Scientist: The target is ThiS, a sulfur carrier protein from an Anaerolineae bacterium. Its site combines exposed strands, nearby loops and a short helix, beside a glycine-rich tail.

The target sequence is MRPCLWDKDEMSRIHNVPVRVNDKWDVPWREGMTVRDVLTACEFTHHHIVVSVNGDLVPPDEYDSRPVAEGDQVKVVHIIGGG

The starting design, a helical minibinder of 94 residues, is DNVSEKVLESLLWLADIIISIAENNGVDSEIIKELKRMVHDVKKSGSISKLRDLIRRLKSELYKAVKQNPDAEISEETLDDLFEIAEDILDKNS

Folding the sequences together gives this model.
């Protein structure tokens, strides 16, 4: 499982704290990044899921408009098929 | 003792999802009706204490159903994660 994308060259250009996903993965943060971008980076785009950011629930209609900040804690729960 | 409308809407959306999971995993129809009445009561009151009671009751019913059904479509780990989200939201906003 390698859902989150980052490499040494990308990290060397980023002077900020990555977004943490499910306490397991780091997604390099960039200005303007949304919840949708985090989900896409982790390949969570084809499942029934529940998403929170720093303890705030993010419903599906907010994925494209909800920004994430550097260092945000994102939790994604898959509610169909054993998770 | 009342939560903001946005937080209330978010948690009730999550509660509806959890009730749907309960229906799909064999929770008795009379219990489902009671859970839906509790959702309605929370919507009318906006009460954080009633919202906490609803989440606590959902938790109790879901874990019981999953433990009694080895073929349940949802795991205890997934329930742990769902209720952790719900409880974090409640704790942050109370």

How do they meet?

Colleague: Binder helices 1 and 4 cover the target's hydrophobic Val50, Leu57, Val77 and Ile79, with salt bridges to its Asp56, Glu62 and Lys75. Every structure and outcome here is a computed prediction, untested by experiment.

Scientist: Round 1 makes the binder changes K6R+D88E. Lys6, on helix 1, pairs with target Glu62, while Asp88, on helix 4, has no lasting contact. What happens?

Colleague: It is a predicted gain, and this design becomes the incumbent, the basis for further changes. Arg6 pairs with target Asp56, while Glu88 meets target Gly55 and forms a salt bridge to Lys75. Longer reach may help, though neither change is tested alone.

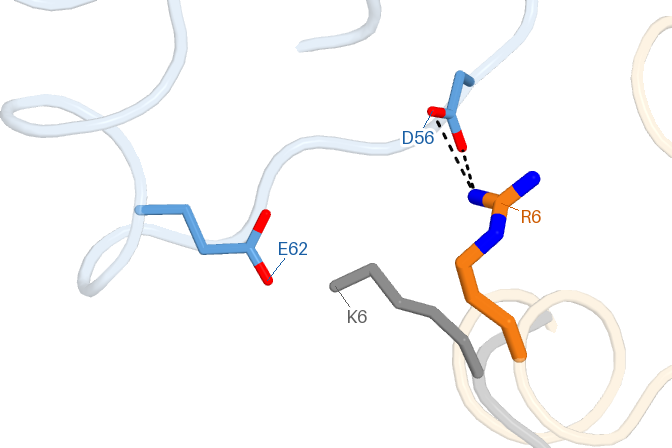
K6R with target Asp56 and Glu62, showing the old side chain in gray, the new in orange and target residues in blue. Throughout, dashed lines are the polar contacts of just the one model drawn; the discussion ignores those that don't recur across predictions.

Scientist: What about R56Q+E73R? Binder Arg56, on helix 3, has no steady partner, and loop residue Glu73 rests against target Gly81.

Colleague: The prediction is essentially unchanged, so the incumbent stays. Gln56 remains unengaged, and Arg73 makes a backbone hydrogen bond with target Gly82, which needs no particular side chain.

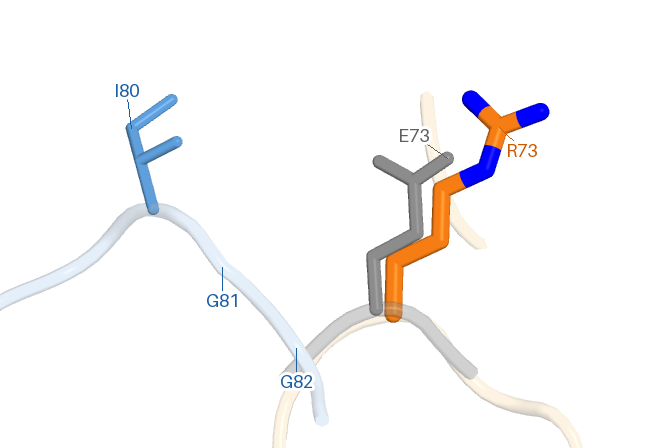
E73R with target Ile80, Gly81 and Gly82.

Scientist: Round 3 is I17F+T78K. Ile17, on helix 1, grazes target Val50 and Ile79, and Thr78, on helix 4, grazes target Val77 and His78.

Colleague: The calculation disfavors the pair. Phe17 contacts target His48, Val50 and Ile79, and Lys78 hydrogen-bonds to the target's His78 backbone. However, binder Leu14 and Ile85 lose target Leu57, so the larger residues may disturb existing packing.

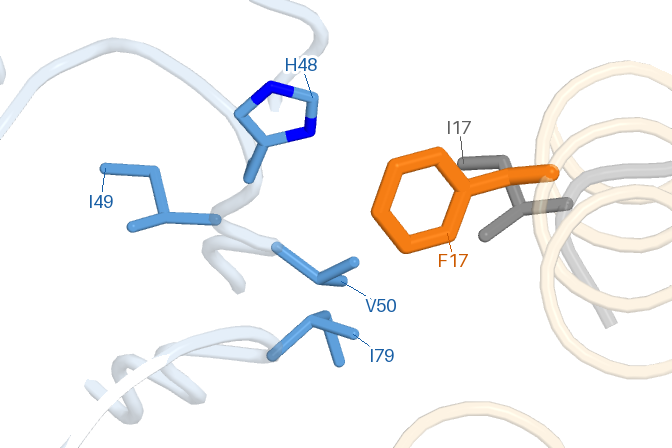
I17F with target His48, Ile49, Val50 and Ile79.

Scientist: And I89L? Ile89, on helix 4, lies against target Gly55 and Leu57.

Colleague: The modelled interaction holds level, and Ile89 stays. Leucine keeps only the Leu57 contact, suggesting that touching Gly55 from here is dispensable.

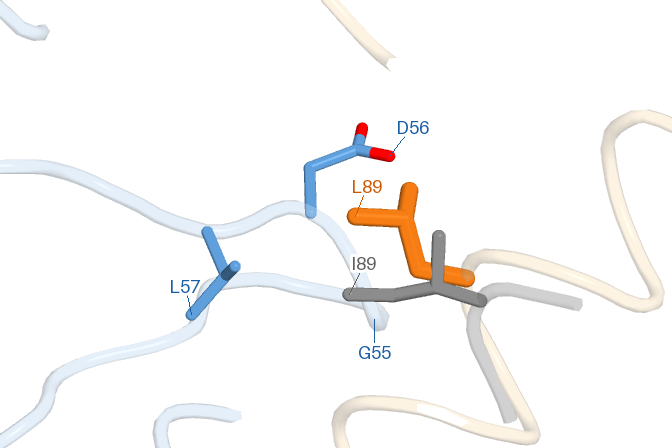
I89L with target Gly55, Asp56 and Leu57.

Scientist: Round 5 is E73A+E84N. Glu73 touches target Gly81, and Glu84, on helix 4, pairs with target Lys75.

Colleague: There is little predicted difference, and neither is kept. Ala73 brushes target Ile80, while Asn84 has no stable contact. That salt bridge seems to contribute little, perhaps because water competes for it.

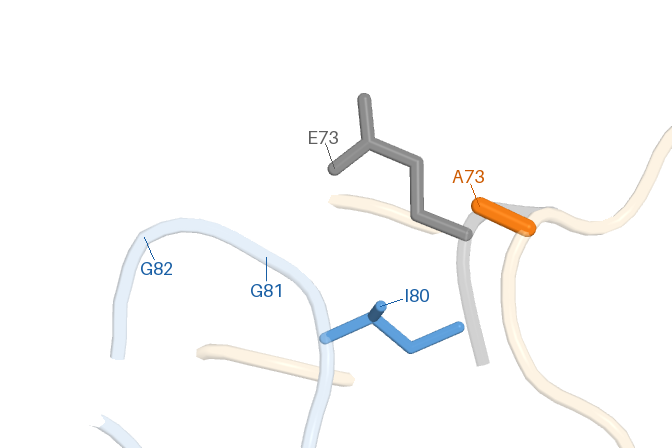
E73A with target Ile80, Gly81 and Gly82.

Scientist: How does R6Y+L82V fare? Arg6 pairs with target Asp56, and Leu82, on helix 4, sits against target Val50 and Val77.

Colleague: It brings a large predicted loss. The binder cannot be placed reliably, so there are no new contacts to interpret. Removing a charge, shortening a central hydrophobic side chain, or both could be responsible.

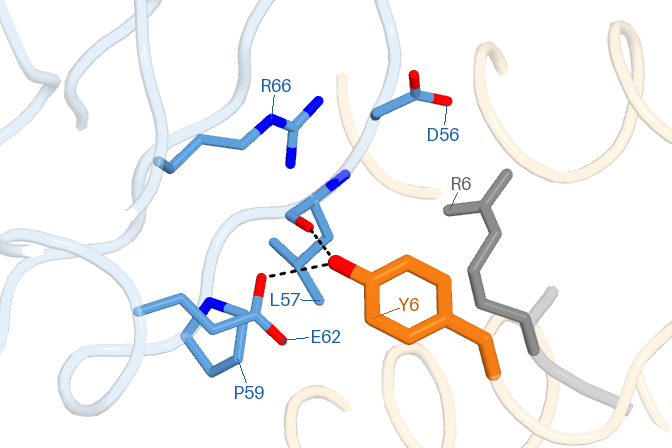
R6Y with target Asp56, Leu57, Pro59, Glu62 and Arg66.

Scientist: Round 7 is L11E+K92R. Leu11, on helix 1, lightly touches target Leu57, and Lys92, on helix 4, hydrogen-bonds to the target's Asn54 backbone.

Colleague: This design is predicted to bind more weakly. Arg92 preserves that bond, while Glu11 finds no steady partner. A carboxylate near hydrophobic Leu57 may be costly, but the contacts do not settle the cause.

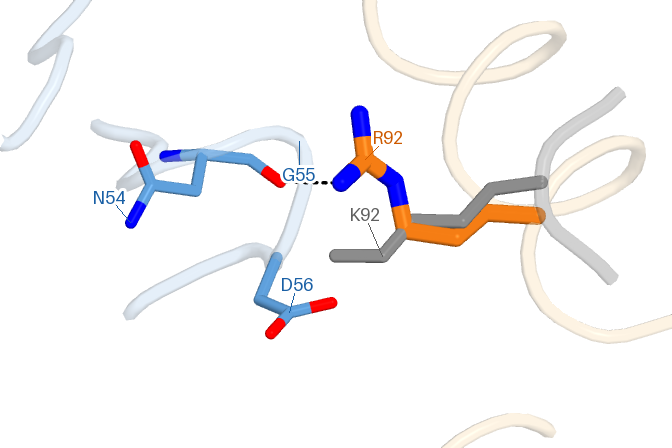
K92R with target Asn54, Gly55 and Asp56.

Scientist: What of E73R+E88D? Glu73 meets target Gly81, while Glu88 touches target Gly55 and pairs with Lys75.

Colleague: The modelled interaction gets weaker. Arg73 only skims the target's tail, although binder Asn24 gains target Gly82, and Asp88 scarcely reaches Lys75. Since E73R was tolerated in round 2, the shorter acid is the likelier cause.

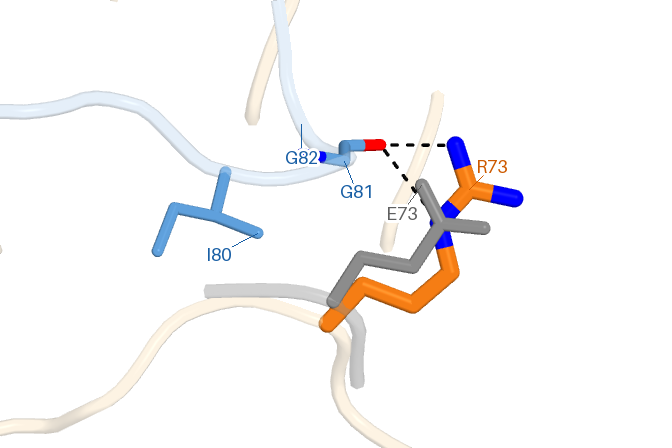
E73R with target Ile80, Gly81 and Gly82.

Scientist: Round 9 is S10L+T78W. Ser10, on helix 1, contacts target Leu57, and Thr78 brushes target Val77 and His78.

Colleague: The result is a predicted loss. Leu10 adds target Pro59, and Trp78 spreads along target Val77 to Ile80. Other contacts form too, but binder Leu14, Asp81 and Leu82 lose target Leu57, Val77 and Val50, respectively. The added bulk may shift the helices off more useful contacts.

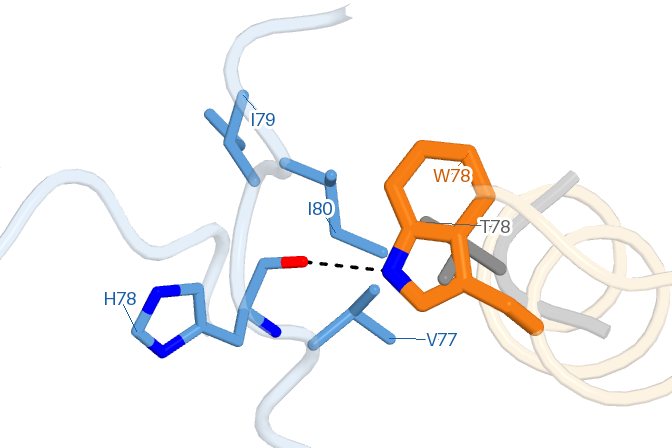
T78W with target Val77, His78, Ile79 and Ile80.

Scientist: And I21V+L82K? Ile21, on helix 1, leans on target Ile79, and Leu82 covers target Val50 and Val77.

Colleague: The calculation strongly disfavors it, and no trustworthy binding arrangement emerges. Burying lysine's charge against valines is a plausible cause, although trimming Ile21 may contribute.

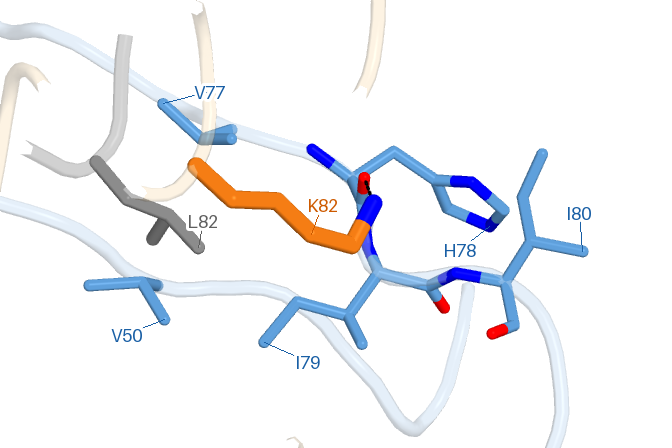
L82K with target Val50 and Val77 through Ile80.

Scientist: Round 11 is W13Y. Trp13, on helix 1, spans target Leu57, Pro59 and Pro60.

Colleague: Predicted binding is about the same, and Trp13 stays. Tyrosine retains only Leu57, which binder Ser10 and Ile85 no longer touch. A smaller aromatic ring apparently suffices, though the contacts do not explain why these losses cost so little.

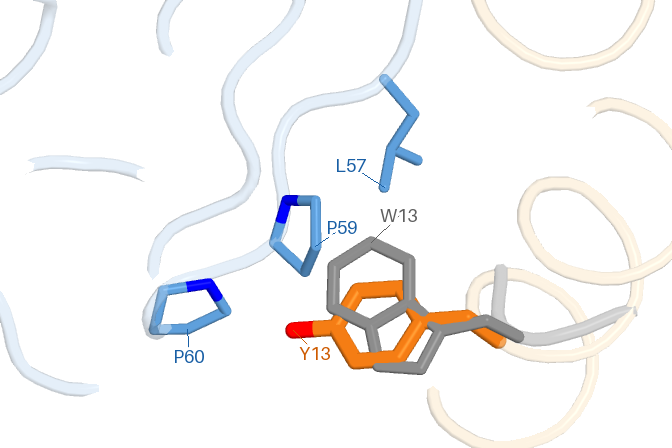
W13Y with target Leu57, Pro59 and Pro60.

Scientist: What about S29P+E73K? Ser29, on helix 2, has no regular target contact, and Glu73 touches target Gly81.

Colleague: The calculation is indifferent, leaving the incumbent in place. Neither new residue holds a target contact, which suggests that Glu73's touch on the tail matters little.

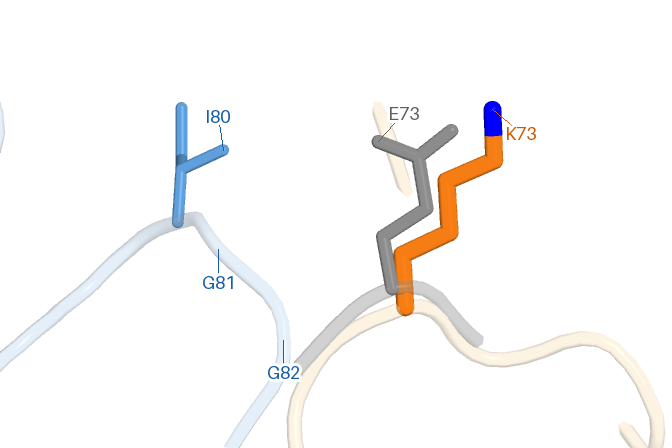
E73K with target Ile80, Gly81 and Gly82.

Scientist: Round 13 is T78L alone, at the threonine that grazes target Val77 and His78.

Colleague: The modelled interaction gets much weaker. Binder Leu78 and Ile17 engage target Ile79, but Ile85 and Glu88 lose target Lys75, and Glu88 also leaves target Gly55. Leucine's particular shape may displace helix 4, with costs farther along it.

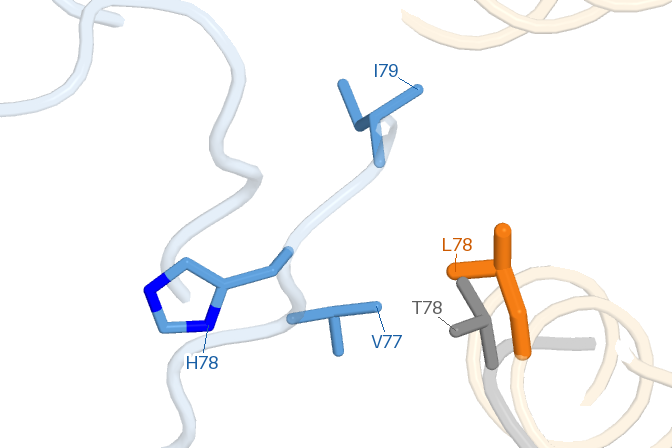
T78L with target Val77, His78 and Ile79.

Scientist: How about L82H+I89V? Leu82 contacts target Val50 and Val77, and Ile89 contacts target Gly55 and Leu57.

Colleague: It is predicted to bind far more weakly. His82 keeps only Val77, and Val89 only Leu57. Binder Trp13 and Ile17 gain target Val50 and Ile79, respectively, while Ile85 loses target Ser52. A polar ring probably suits the valine patch poorly, though this pair alone cannot show that.

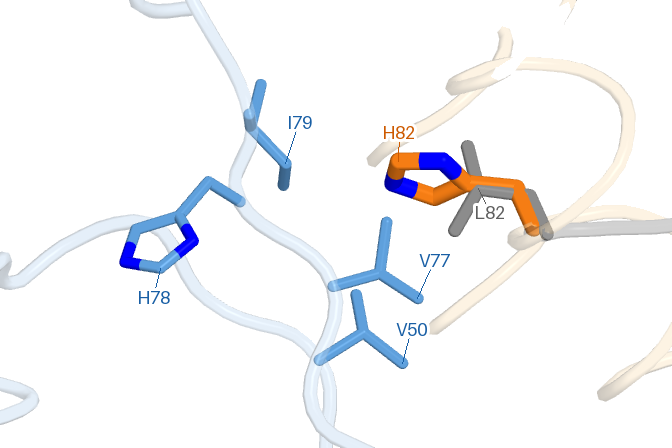
L82H with target Val50, Val77, His78 and Ile79.

Scientist: Round 15 takes I89V by itself, again replacing the isoleucine beside target Gly55 and Leu57.

Colleague: The calculation favors it, and Val89 joins the incumbent. It touches Leu57, as the neutral leucine did, so contacts alone do not explain the gain; a smaller, beta-branched residue may fit better. This also points to L82H as the source of the previous loss.

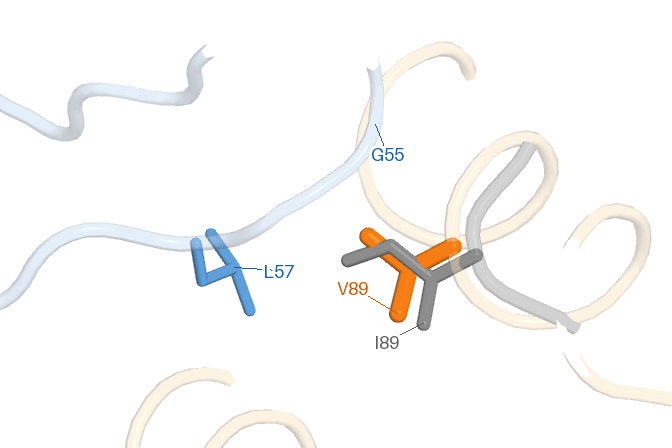
I89V with target Gly55 and Leu57.

Scientist: And E9R? Binder Glu9, on helix 1, has no persistent target partner.

Colleague: The prediction hardly moves, so Glu9 stays. Arg9 forms salt bridges with target Asp61 and Glu62, while binder Ser10 gains target Pro59 and Ile85 loses target Leu57. Exposed charge pairs may barely repay the cost of shedding water.

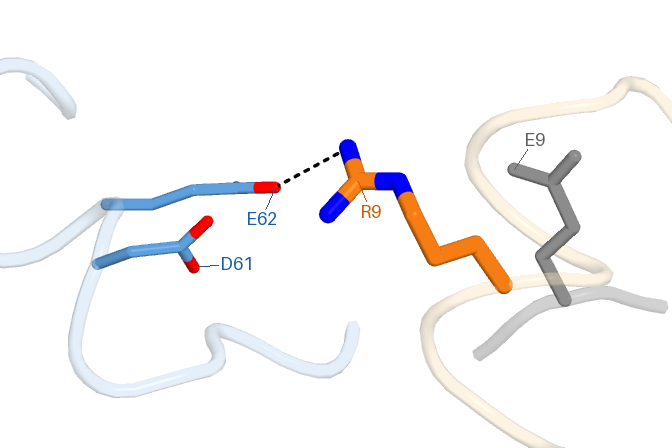
E9R with target Asp61 and Glu62.

Scientist: Round 17 is T78M+V89T. Thr78 now skims target Val77, His78 and Ile79, and Val89 rests on target Leu57.

Colleague: This design is predicted to bind more tightly, and both changes are kept. Met78 lies against target Ile79 and Ile80. Thr89 retains Leu57 and hydrogen-bonds to the target backbone at Gly55 and Leu57. Elsewhere, binder Arg6, Ser10 and Glu73 gain contacts, while Arg6 loses a hydrogen bond to target Leu57, and Ile85 and Glu88 lose target Lys75. Flexible methionine may fit where leucine does not, and threonine adds a hydroxyl to a valine-like shape, but either change could account for the gain.

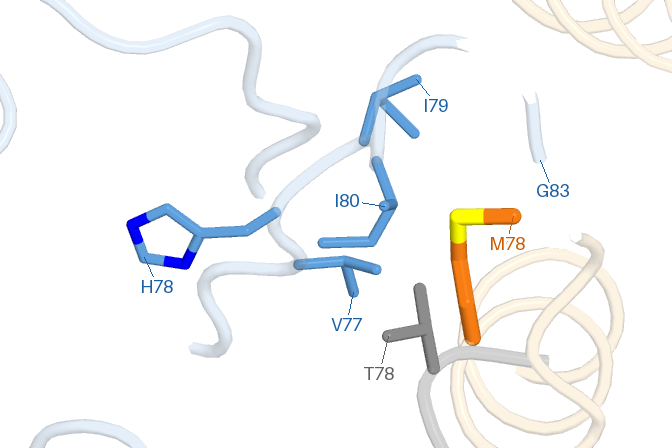
T78M with target Val77 through Ile80 and Gly83.

Scientist: Which design comes out best overall?

Colleague: That one, carrying K6R+T78M+D88E+I89T relative to the start. Its predicted gain over the starting design is large, and its interface is modelled with confidence.

Its sequence is DNVSERVLESLLWLADIIISIAENNGVDSEIIKELKRMVHDVKKSGSISKLRDLIRRLKSELYKAVKQNPDAEISEEMLDDLFEIAEETLDKNS

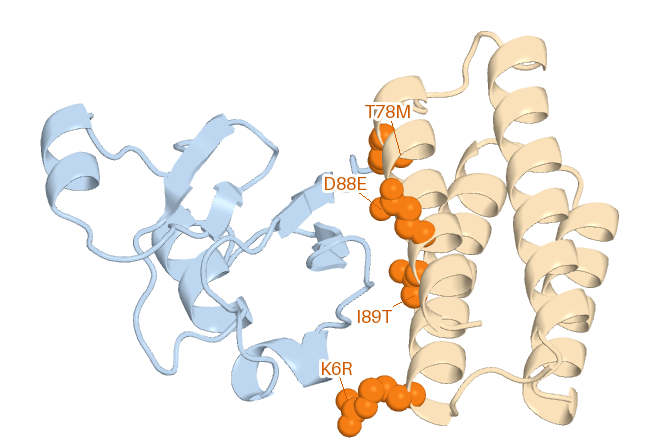
The final complex, with the target pale blue, the binder pale orange and side chains that differ from the start as orange spheres.

Scientist: So what does this target want from a binder?

Colleague: The predictions favor a hydrophobic center, with binder Trp13, Leu14, Ile17, Ile21, Leu82 and Ile85 covering target Val50, Leu57, Val77 and Ile79. Leucine looks especially important at binder position 82: every design replacing it suffers a large predicted loss, though each carries a second change. Position 13 tolerates tyrosine.

Around that center, they favor small, beta-branched valine or threonine at binder position 89, and methionine at 78 when paired with that threonine. Arg6 and Glu88 are favored together, near the target's acidic patch and Lys75 respectively, although Glu88's salt bridge does not persist. In the final design, binder Asp81 and Glu84 pair with that lysine. Position 73 appears permissive.

The predictions argue against leucine at 78, against polar or charged residues at 82, and against bulk that gains contacts at the edge while loosening the center. An extra surface salt bridge is not enough to ensure a predicted gain.